The target is pyridoxal 5'-phosphate synthase from Galerucinae. Its binding site combines helices, strands and loops, with hydrophobic side chains lying among polar ones. The binder is a 117-residue nanobody.

Target sequence: MLLGNKTFSSFIGYFSIKRLLTMEESSGLSFINLKDSISPFELVAEWFQEAAKFGITSHFFNLATCKKSGEVSNRSLLLHDFVNNSFRFITSEKSLKGHDMDENPNVAACFLLKYLNDEKSPVIRQIRCQGSVIKLPYEETAKYYEKDPLFSQIRSHICKQGEKVDWNELKVKHDELLKQVKSGLKLKMPEYQVGYEIHPRCFDFYHSIGSEIADRIIFEKSSDGSWSFHRVAT

Starting nanobody: QVQLQESGGGLVQPGGSLRLSCAASGSISSINAVGWYRQAPGKQREPVAISLGSSLVTYAEPVKGRFTISRDNAQNKVYLQMNSLKPEDTAVYYCWLSDPYWGVQSWGQGTQVTVSS

Backbone model:
Amino acid sequence: MLLGNKTFSSFIGYFSIKRLLTMEESSGLSFINLKDSISPFELVAEWFQEAAKFGITSHFFNLATCKKSGEVSNRSLLLHDFVNNSFRFITSEKSLKGHDMDENPNVAACFLLKYLNDEKSPVIRQIRCQGSVIKLPYEETAKYYEKDPLFSQIRSHICKQGEKVDWNELKVKHDELLKQVKSGLKLKMPEYQVGYEIHPRCFDFYHSIGSEIADRIIFEKSSDGSWSFHRVAT
Amino acid sequence: QVQLQESGGGLVQPGGSLRLSCAASGSISSINAVGWYRQAPGKQREPVAISLGSSLVTYAEPVKGRFTISRDNAQNKVYLQMNSLKPEDTAVYYCWLSDPYWGVQSWGQGTQVTVSS
């Protein structure tokens, strides 16, 4: 009979399972404090600033775009700036998302902030918004582009986003352009690299700490331009 | 990886002012987060001032209204103007930069600031 094996396994597993069960308990409810922020944009700023204190400053976000037909797609993008109550990013106008936004300016964005706070508790925050995009002027976009890393600037010139490519041909193009840059060529932003600005009309803020049940607040923009909010269940 | 070099630390009397400077070896853009941290003896390193993008700046509560972070992206420099200095501001001050594409953080060597009479 293999009772000895089962007893030995149960002894080790029993000890481990007991410790796991006592470590993962609900510890209460998380809370979004709006006392010092009545604007969703002030809350966005507060959450970005708080995350930055804990080393979270790379603001990749998920952008959902939609054709007029209703076909949805999404992808992760780098946030280039949060300014004038708007989110700014740069992408190719010839990409799938560029074509979608040309047909239908309605978008949704989701920012995920995940870090350990001062008490070493895991914090999970989401900033979700829906709104519409507008294109930025070339000159304004170029200011961001000029400060992008060299590899990103080279990519904007040699890569036709989403198209089939021969890796060796692309390598030759890359090496030739890099050589010119090292010899003094200053890369100019291509006309198909376009800056977009998201203008939110609603926000959905989600906040949890450790094993606490998350808190969630919805902001909605009224026709007069003001914002109202209410707390919802997660 | 960007290298950072601080300067401008020193000994100063309470109520005095000091300006820290940080030179970066690579390009600083509006999408970089840059900032200053400090570490007092026996304490953990803590954020002092952080600049995010073109418009967002955050300060630790004890320094609000007294310290000002600024950046010169054209010169690849970051500054911390420290006014109305107090003995509790005594610490090693570190320049900090975060790369937005990879999340790689760069730290300077630190510069000592001592506030005493």

Numbering is sequential along each chain, not an antibody scheme. At the start, the binder's CDR1 loop meets target H80 and K147, CDR2 lies against target F48, Q49, D81 and F82, and CDR3 reaches target T57, S58 and F151. All structures and binding changes here are computed predictions rather than measurements. Mutations are always in the binder.

## Mutant 1

Problem: T58 rests against target Q49, and W96 grazes target T57. Are T58→S and W96→V worth making?

Solution: Probably, yes. A gain in binding is predicted, and this becomes the running best. Binder S58 still meets target Q49, so threonine's methyl group seems unnecessary for that contact, while V96 has no lasting partner. The contacts do not explain the gain.

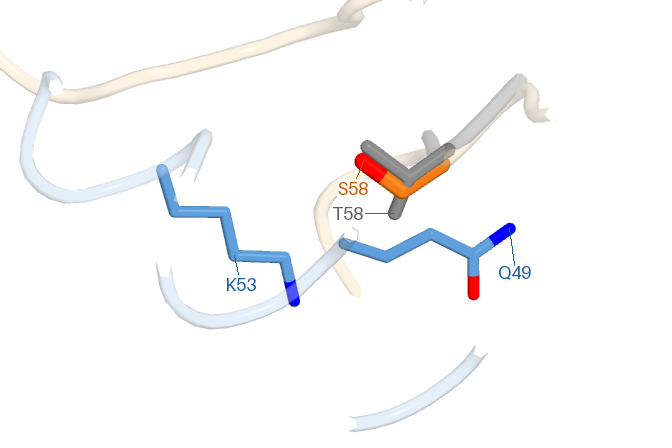
T58→S, with the old side chain gray, the new one orange, and target Q49 and K53 blue. Here and below, any dashes link polar atoms that lie close in one sampled model; the text follows the consensus of the predictions, so the two can differ.

## Mutant 2

Problem: N32 brushes target T57, and L52 lies against target F48 and T57. Is a colleague right that N32→S with L52→I weakens binding?

Solution: Yes, predicted binding is far weaker, and the binder cannot be placed reliably. Isoleucine branches nearer the backbone and may fit these surroundings differently, but either mutation could be responsible.

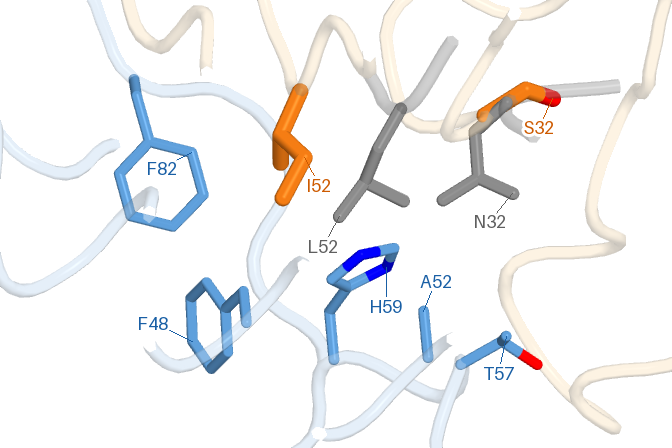
L52→I and N32→S with target F48, A52, T57, H59 and F82.

## Mutant 3

Problem: A33 sits against target T57, and G53 just reaches target D81. Would A33→I with G53→A change binding?

Solution: Yes, it is predicted to be much weaker. I33 adds target H59, and A53 meets target D81 and F82, but the binder shifts, separating its I50 from target A52 and its L52 from target T57. The added bulk may disturb existing packing.

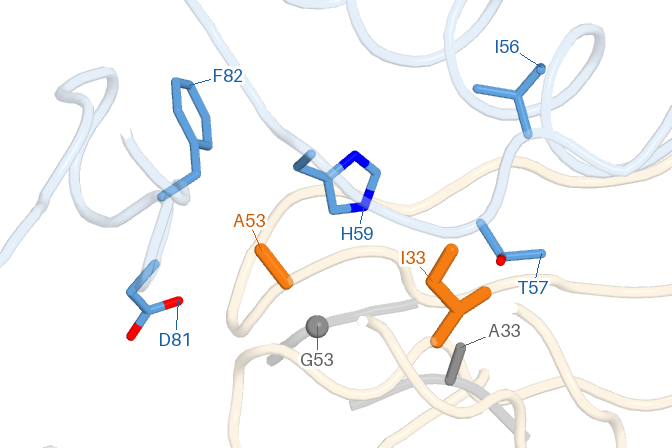
A33→I and G53→A with target T57, H59, D81 and F82.

## Mutant 4

Problem: N32 skims target T57, and P100 hydrogen-bonds through its backbone to target S58. Are N32→S and P100→L worthwhile?

Solution: Probably not; binding is predicted to fall sharply, and no dependable complex emerges. Proline may hold CDR3 in shape for that bond, though its role is not isolated.

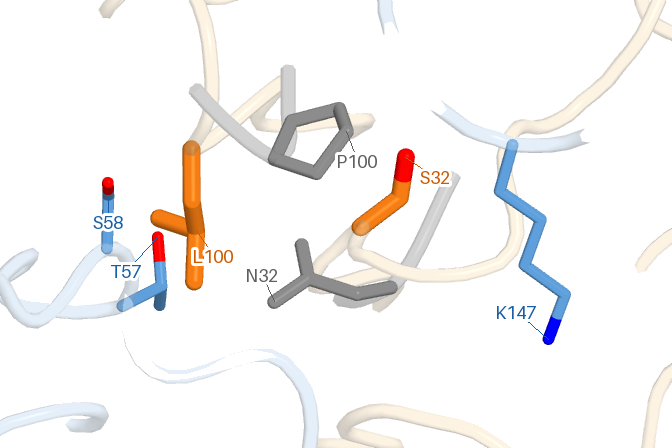
P100→L and N32→S, overlaid on the earlier pose, with target T57, S58 and K147.

## Mutant 5

Problem: N32 lightly touches target T57, while V96 has no stable contact. A colleague expects N32→S with V96→W to bind more poorly. Is that so?

Solution: Yes, according to the prediction. W96 settles against target T57, S32 makes no steady contact, and binder S54 loses its backbone hydrogen bond to target D81. That loss may outweigh new packing, including binder I31 against target H80.

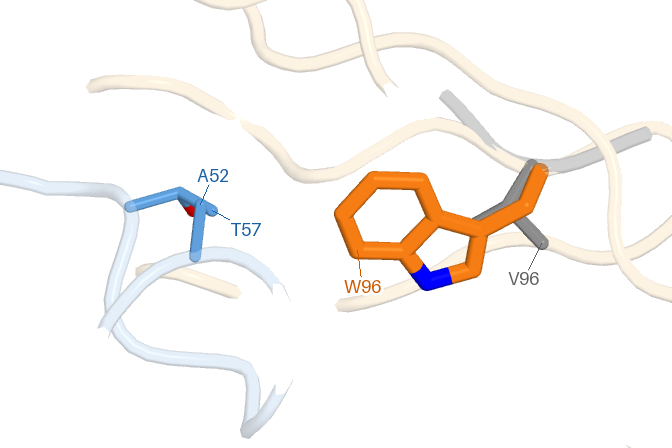
V96→W with target A52 and T57.

## Mutant 6

Problem: S55 hydrogen-bonds to the backbone of target F82. Y101 nestles among target F60, L78, P149 and F151, its backbone bonded to target S58. Would S55→Q with Y101→A make a difference?

Solution: Yes, modelled binding is far weaker. Q55 trades the hydrogen bond for contact with target V83, and A101 only grazes target S58 and F60. A methyl group probably cannot cover the hydrophobic patch as the ring does, though both mutations may contribute.

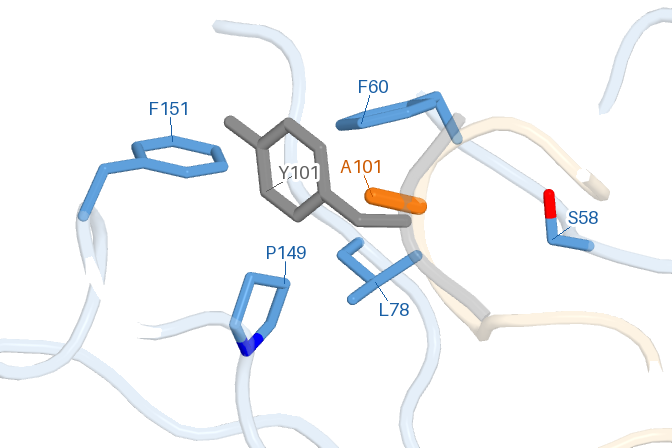
Y101→A with target S58, F60, L78, P149 and F151.

## Mutant 7

Problem: A33 contacts target T57, and S55 bonds to the target backbone at F82. Is it worth trying A33→S with S55→R?

Solution: Probably not; a large loss of binding is predicted, with no trustworthy placement. Long, charged arginine may be unable to reproduce serine's short-range bond, and a hydroxyl at binder position 33 may be costly to bury.

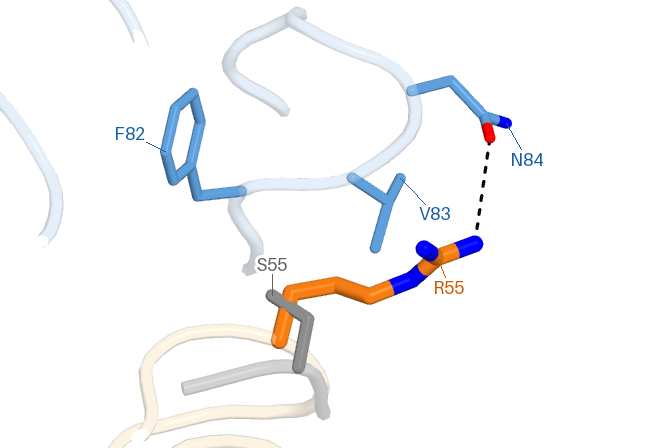
S55→R with target F82, V83 and N84.

## Mutant 8

Problem: L52 leans on target F48 and T57, and D99 brushes target S58. Does L52→A with D99→S weaken binding, as a colleague suspects?

Solution: Yes, greatly, in the prediction, and the binder's position becomes uncertain. Alanine may leave a hydrophobic gap beside target F48, although the lost charge could also matter.

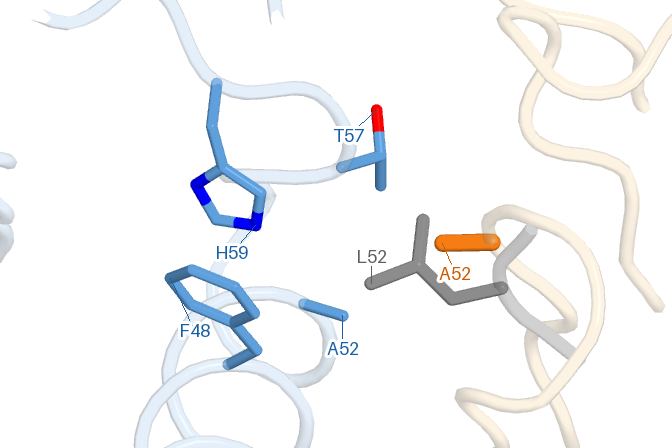
L52→A with target F48, A52, T57 and H59.

## Mutant 9

Problem: N32 grazes target T57, and L56 fits against target A45, F48 and F82. Would N32→L with L56→T bind any differently?

Solution: Yes, far weaker binding is expected, with no reliable arrangement of the chains. Shorter, more polar threonine plausibly suits this greasy patch less well, but its effect cannot be separated from that of N32→L.

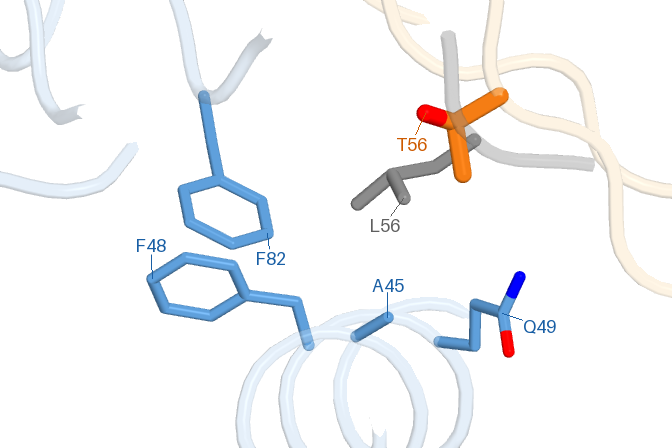
L56→T, overlaid on the earlier pose, with target A45, F48, Q49 and F82.

## Mutant 10

Problem: S55 bonds to the backbone of target F82, and S98 just reaches target T57. Would S55→P with S98→R pay off?

Solution: Probably not; predicted binding drops steeply, leaving the contacts uncertain. Proline cannot donate a hydrogen bond and restricts the loop, while arginine may crowd target T57.

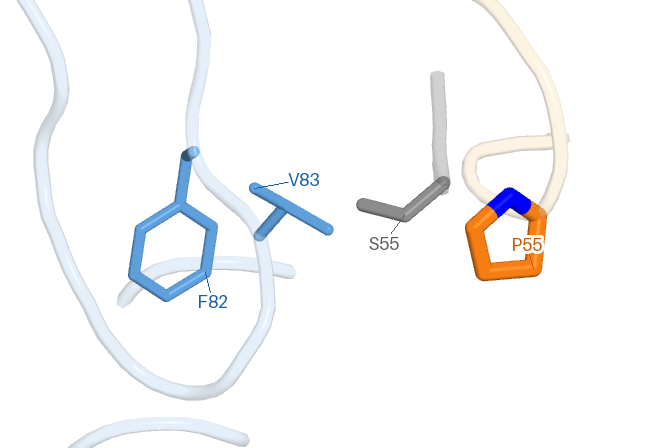
S55→P, overlaid on the earlier pose, with target F82 and V83.

## Mutant 11

Problem: S29 skims target K147, and L52 contacts target F48 and T57. A colleague thinks S29→Y with L52→R will reduce binding. Do you agree?

Solution: Yes, a large reduction is computed, and no convincing complex forms. Burying a charge beside target F48 is one plausible cost, with the tyrosine's share unknown.

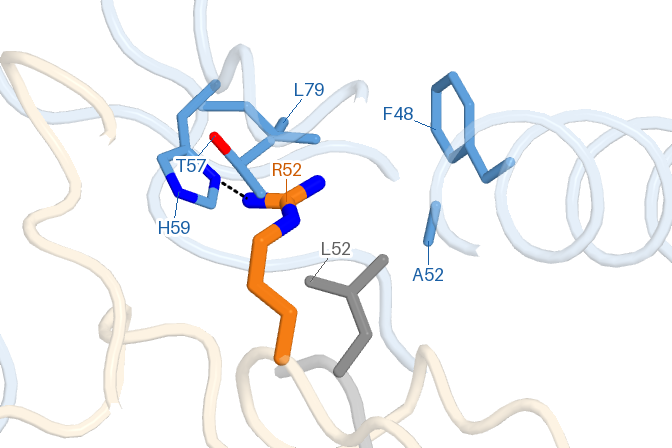
L52→R with target F48, A52, T57, H59 and L79.

## Mutant 12

Problem: S30 rests on target K147, and L56 on target A45, F48 and F82. Would S30→Y with L56→V alter binding?

Solution: Yes, it is predicted to weaken greatly, and placement is unreliable. Valine is hydrophobic but short, like threonine, hinting that reach matters at binder position 56. The bulky tyrosine may also interfere.

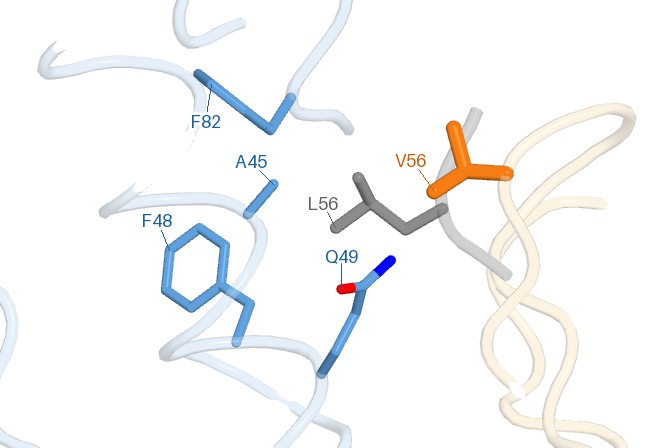
L56→V, overlaid on the earlier pose, with target A45, F48, Q49 and F82.

## Mutant 13

Problem: S29 and S98 make glancing contact with target K147 and T57, respectively. Are S29→Y and S98→H worth making?

Solution: Probably not; much poorer binding is predicted, without a dependable structure to explain it. A lightly touching serine does not necessarily have room for a ring.

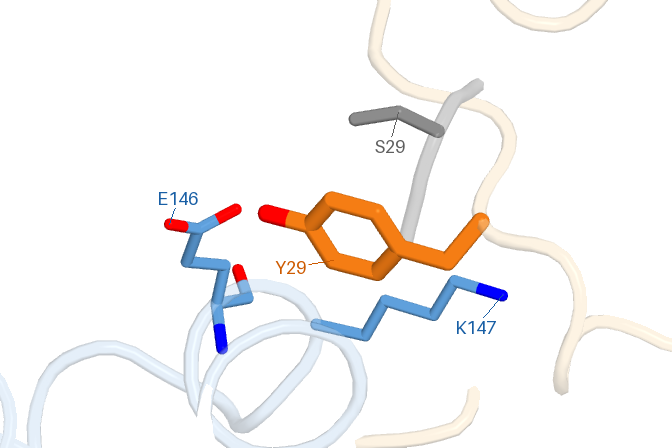
S29→Y, overlaid on the earlier pose, with target E146 and K147.

## Mutant 14

Problem: N32 brushes target T57, and G53 grazes target D81. Is a colleague right to expect poorer binding from N32→S with G53→F?

Solution: No, predicted binding is far stronger, and both mutations enter the running best. F53 lodges among target F48, H59, L79, D81 and F82, while S32 has no steady partner. Binder I31 gains target H80 and Y144, though binder S55 loses its bond to target F82. The contacts suggest that the ring fills a partly hydrophobic hollow left open by glycine, but neither mutation is tested alone.

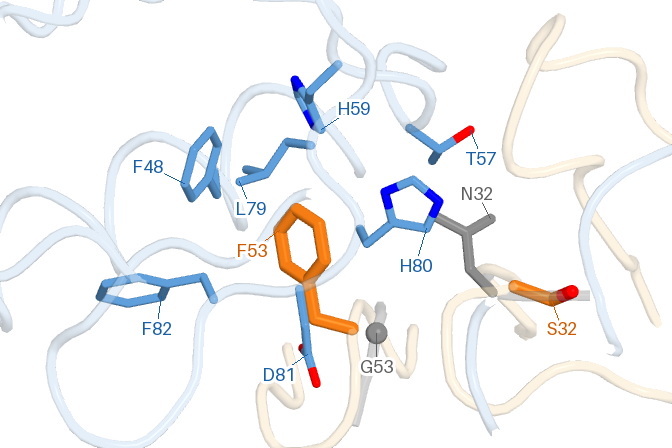
G53→F and N32→S with target F48, T57, H59, L79, D81 and F82.

## Mutant 15

Problem: L52 lies against target F48 and T57, and V96 lacks a lasting contact. Would L52→I with V96→W bind differently from the running best?

Solution: Yes, more strongly in the prediction, so both carry forward. I52 meets target F48 and Q49, and W96 covers target T57, although binder L56 loses target Q49 and F82. Each mutation fares poorly earlier alongside N32→S, so their value may depend on each other or on binder F53.

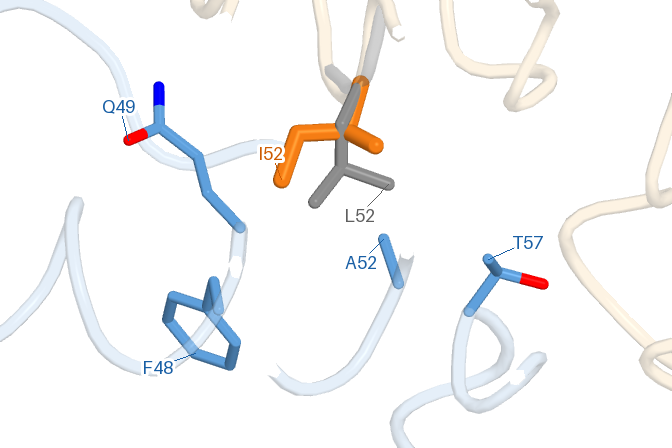
L52→I with target F48, Q49, A52 and T57.

## Mutant 16

Problem: I50 contacts target A52 and K53, and S98 now presses against target T57 and hydrogen-bonds to it. Are I50→M and S98→Y worthwhile?

Solution: Probably not; binding is predicted to fall a long way. M50 keeps the same partners, but Y98 touches target T57 without the hydrogen bond, and binder A33 loses that residue. A small hydroxyl side chain may fit this spot better than a ring.

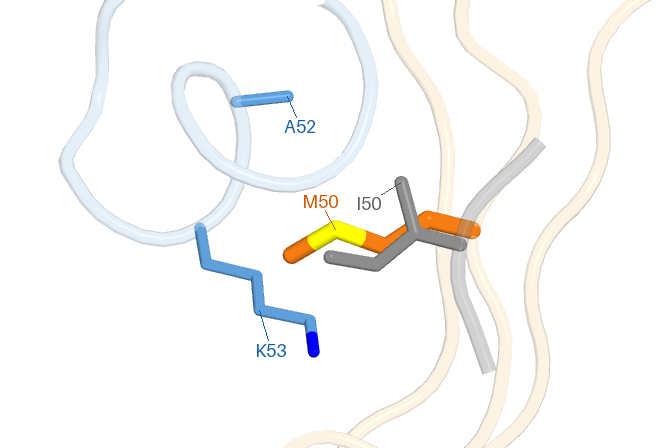
I50→M with target A52 and K53.

## Mutant 17

Problem: A33 rests on target T57, and G103 skims target T57 and S58. Does A33→H with G103→Y bind more poorly, as a colleague believes?

Solution: Yes, computed binding is far weaker. H33 keeps target T57 and hydrogen-bonds to target H59, but binder P100 loses its backbone bond to target S58, and binder I31 leaves target D81 and Y144. The larger side chains may displace the loops.

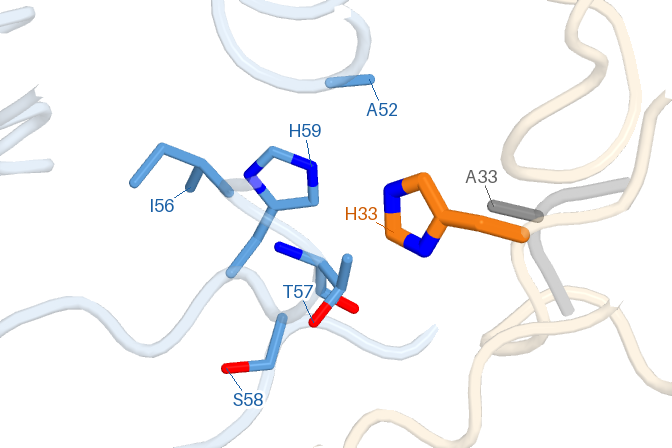
A33→H with target A52, T57, S58 and H59.

## What the predictions favor

The overall best is mutant 15, predicted to bind far better than the start, with a confidently modelled interface. It carries N32→S, L52→I, G53→F and T58→S, with W96 restored.

Final nanobody: QVQLQESGGGLVQPGGSLRLSCAASGSISSISAVGWYRQAPGKQREPVAISIFSSLVSYAEPVKGRFTISRDNAQNKVYLQMNSLKPEDTAVYYCWLSDPYWGVQSWGQGTQVTVSS

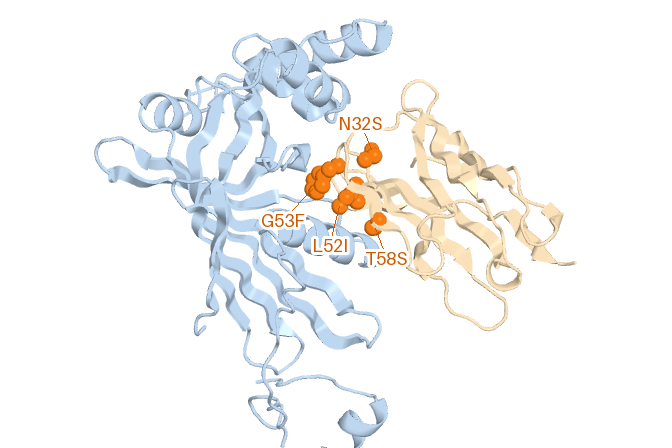
The final complex, with the target pale blue, the binder pale orange, and side chains that differ from the start as orange spheres.

The predictions favor a hydrophobic CDR2 against the target surface around F48: an aromatic ring at binder position 53, isoleucine or leucine at 52 depending on its neighbors, and leucine at 56. In CDR3, they favor keeping aromatic Y101 against target F60, P149 and F151.

Around these patches, the favored binder keeps compact residues: S54 hydrogen-bonded to target D81, A33 and S98 beside target T57, and P100 offering its backbone to target S58. Binder I31 and W96 add packing against target H80 and T57, respectively.

The predictions discourage shortening binder residues 52, 56 or 101, putting a charge at 52, replacing S55 or P100, and adding bulk at 29, 30, 33, 98 or 103. Because every mutant changes two residues, these preferences for single positions remain inferences.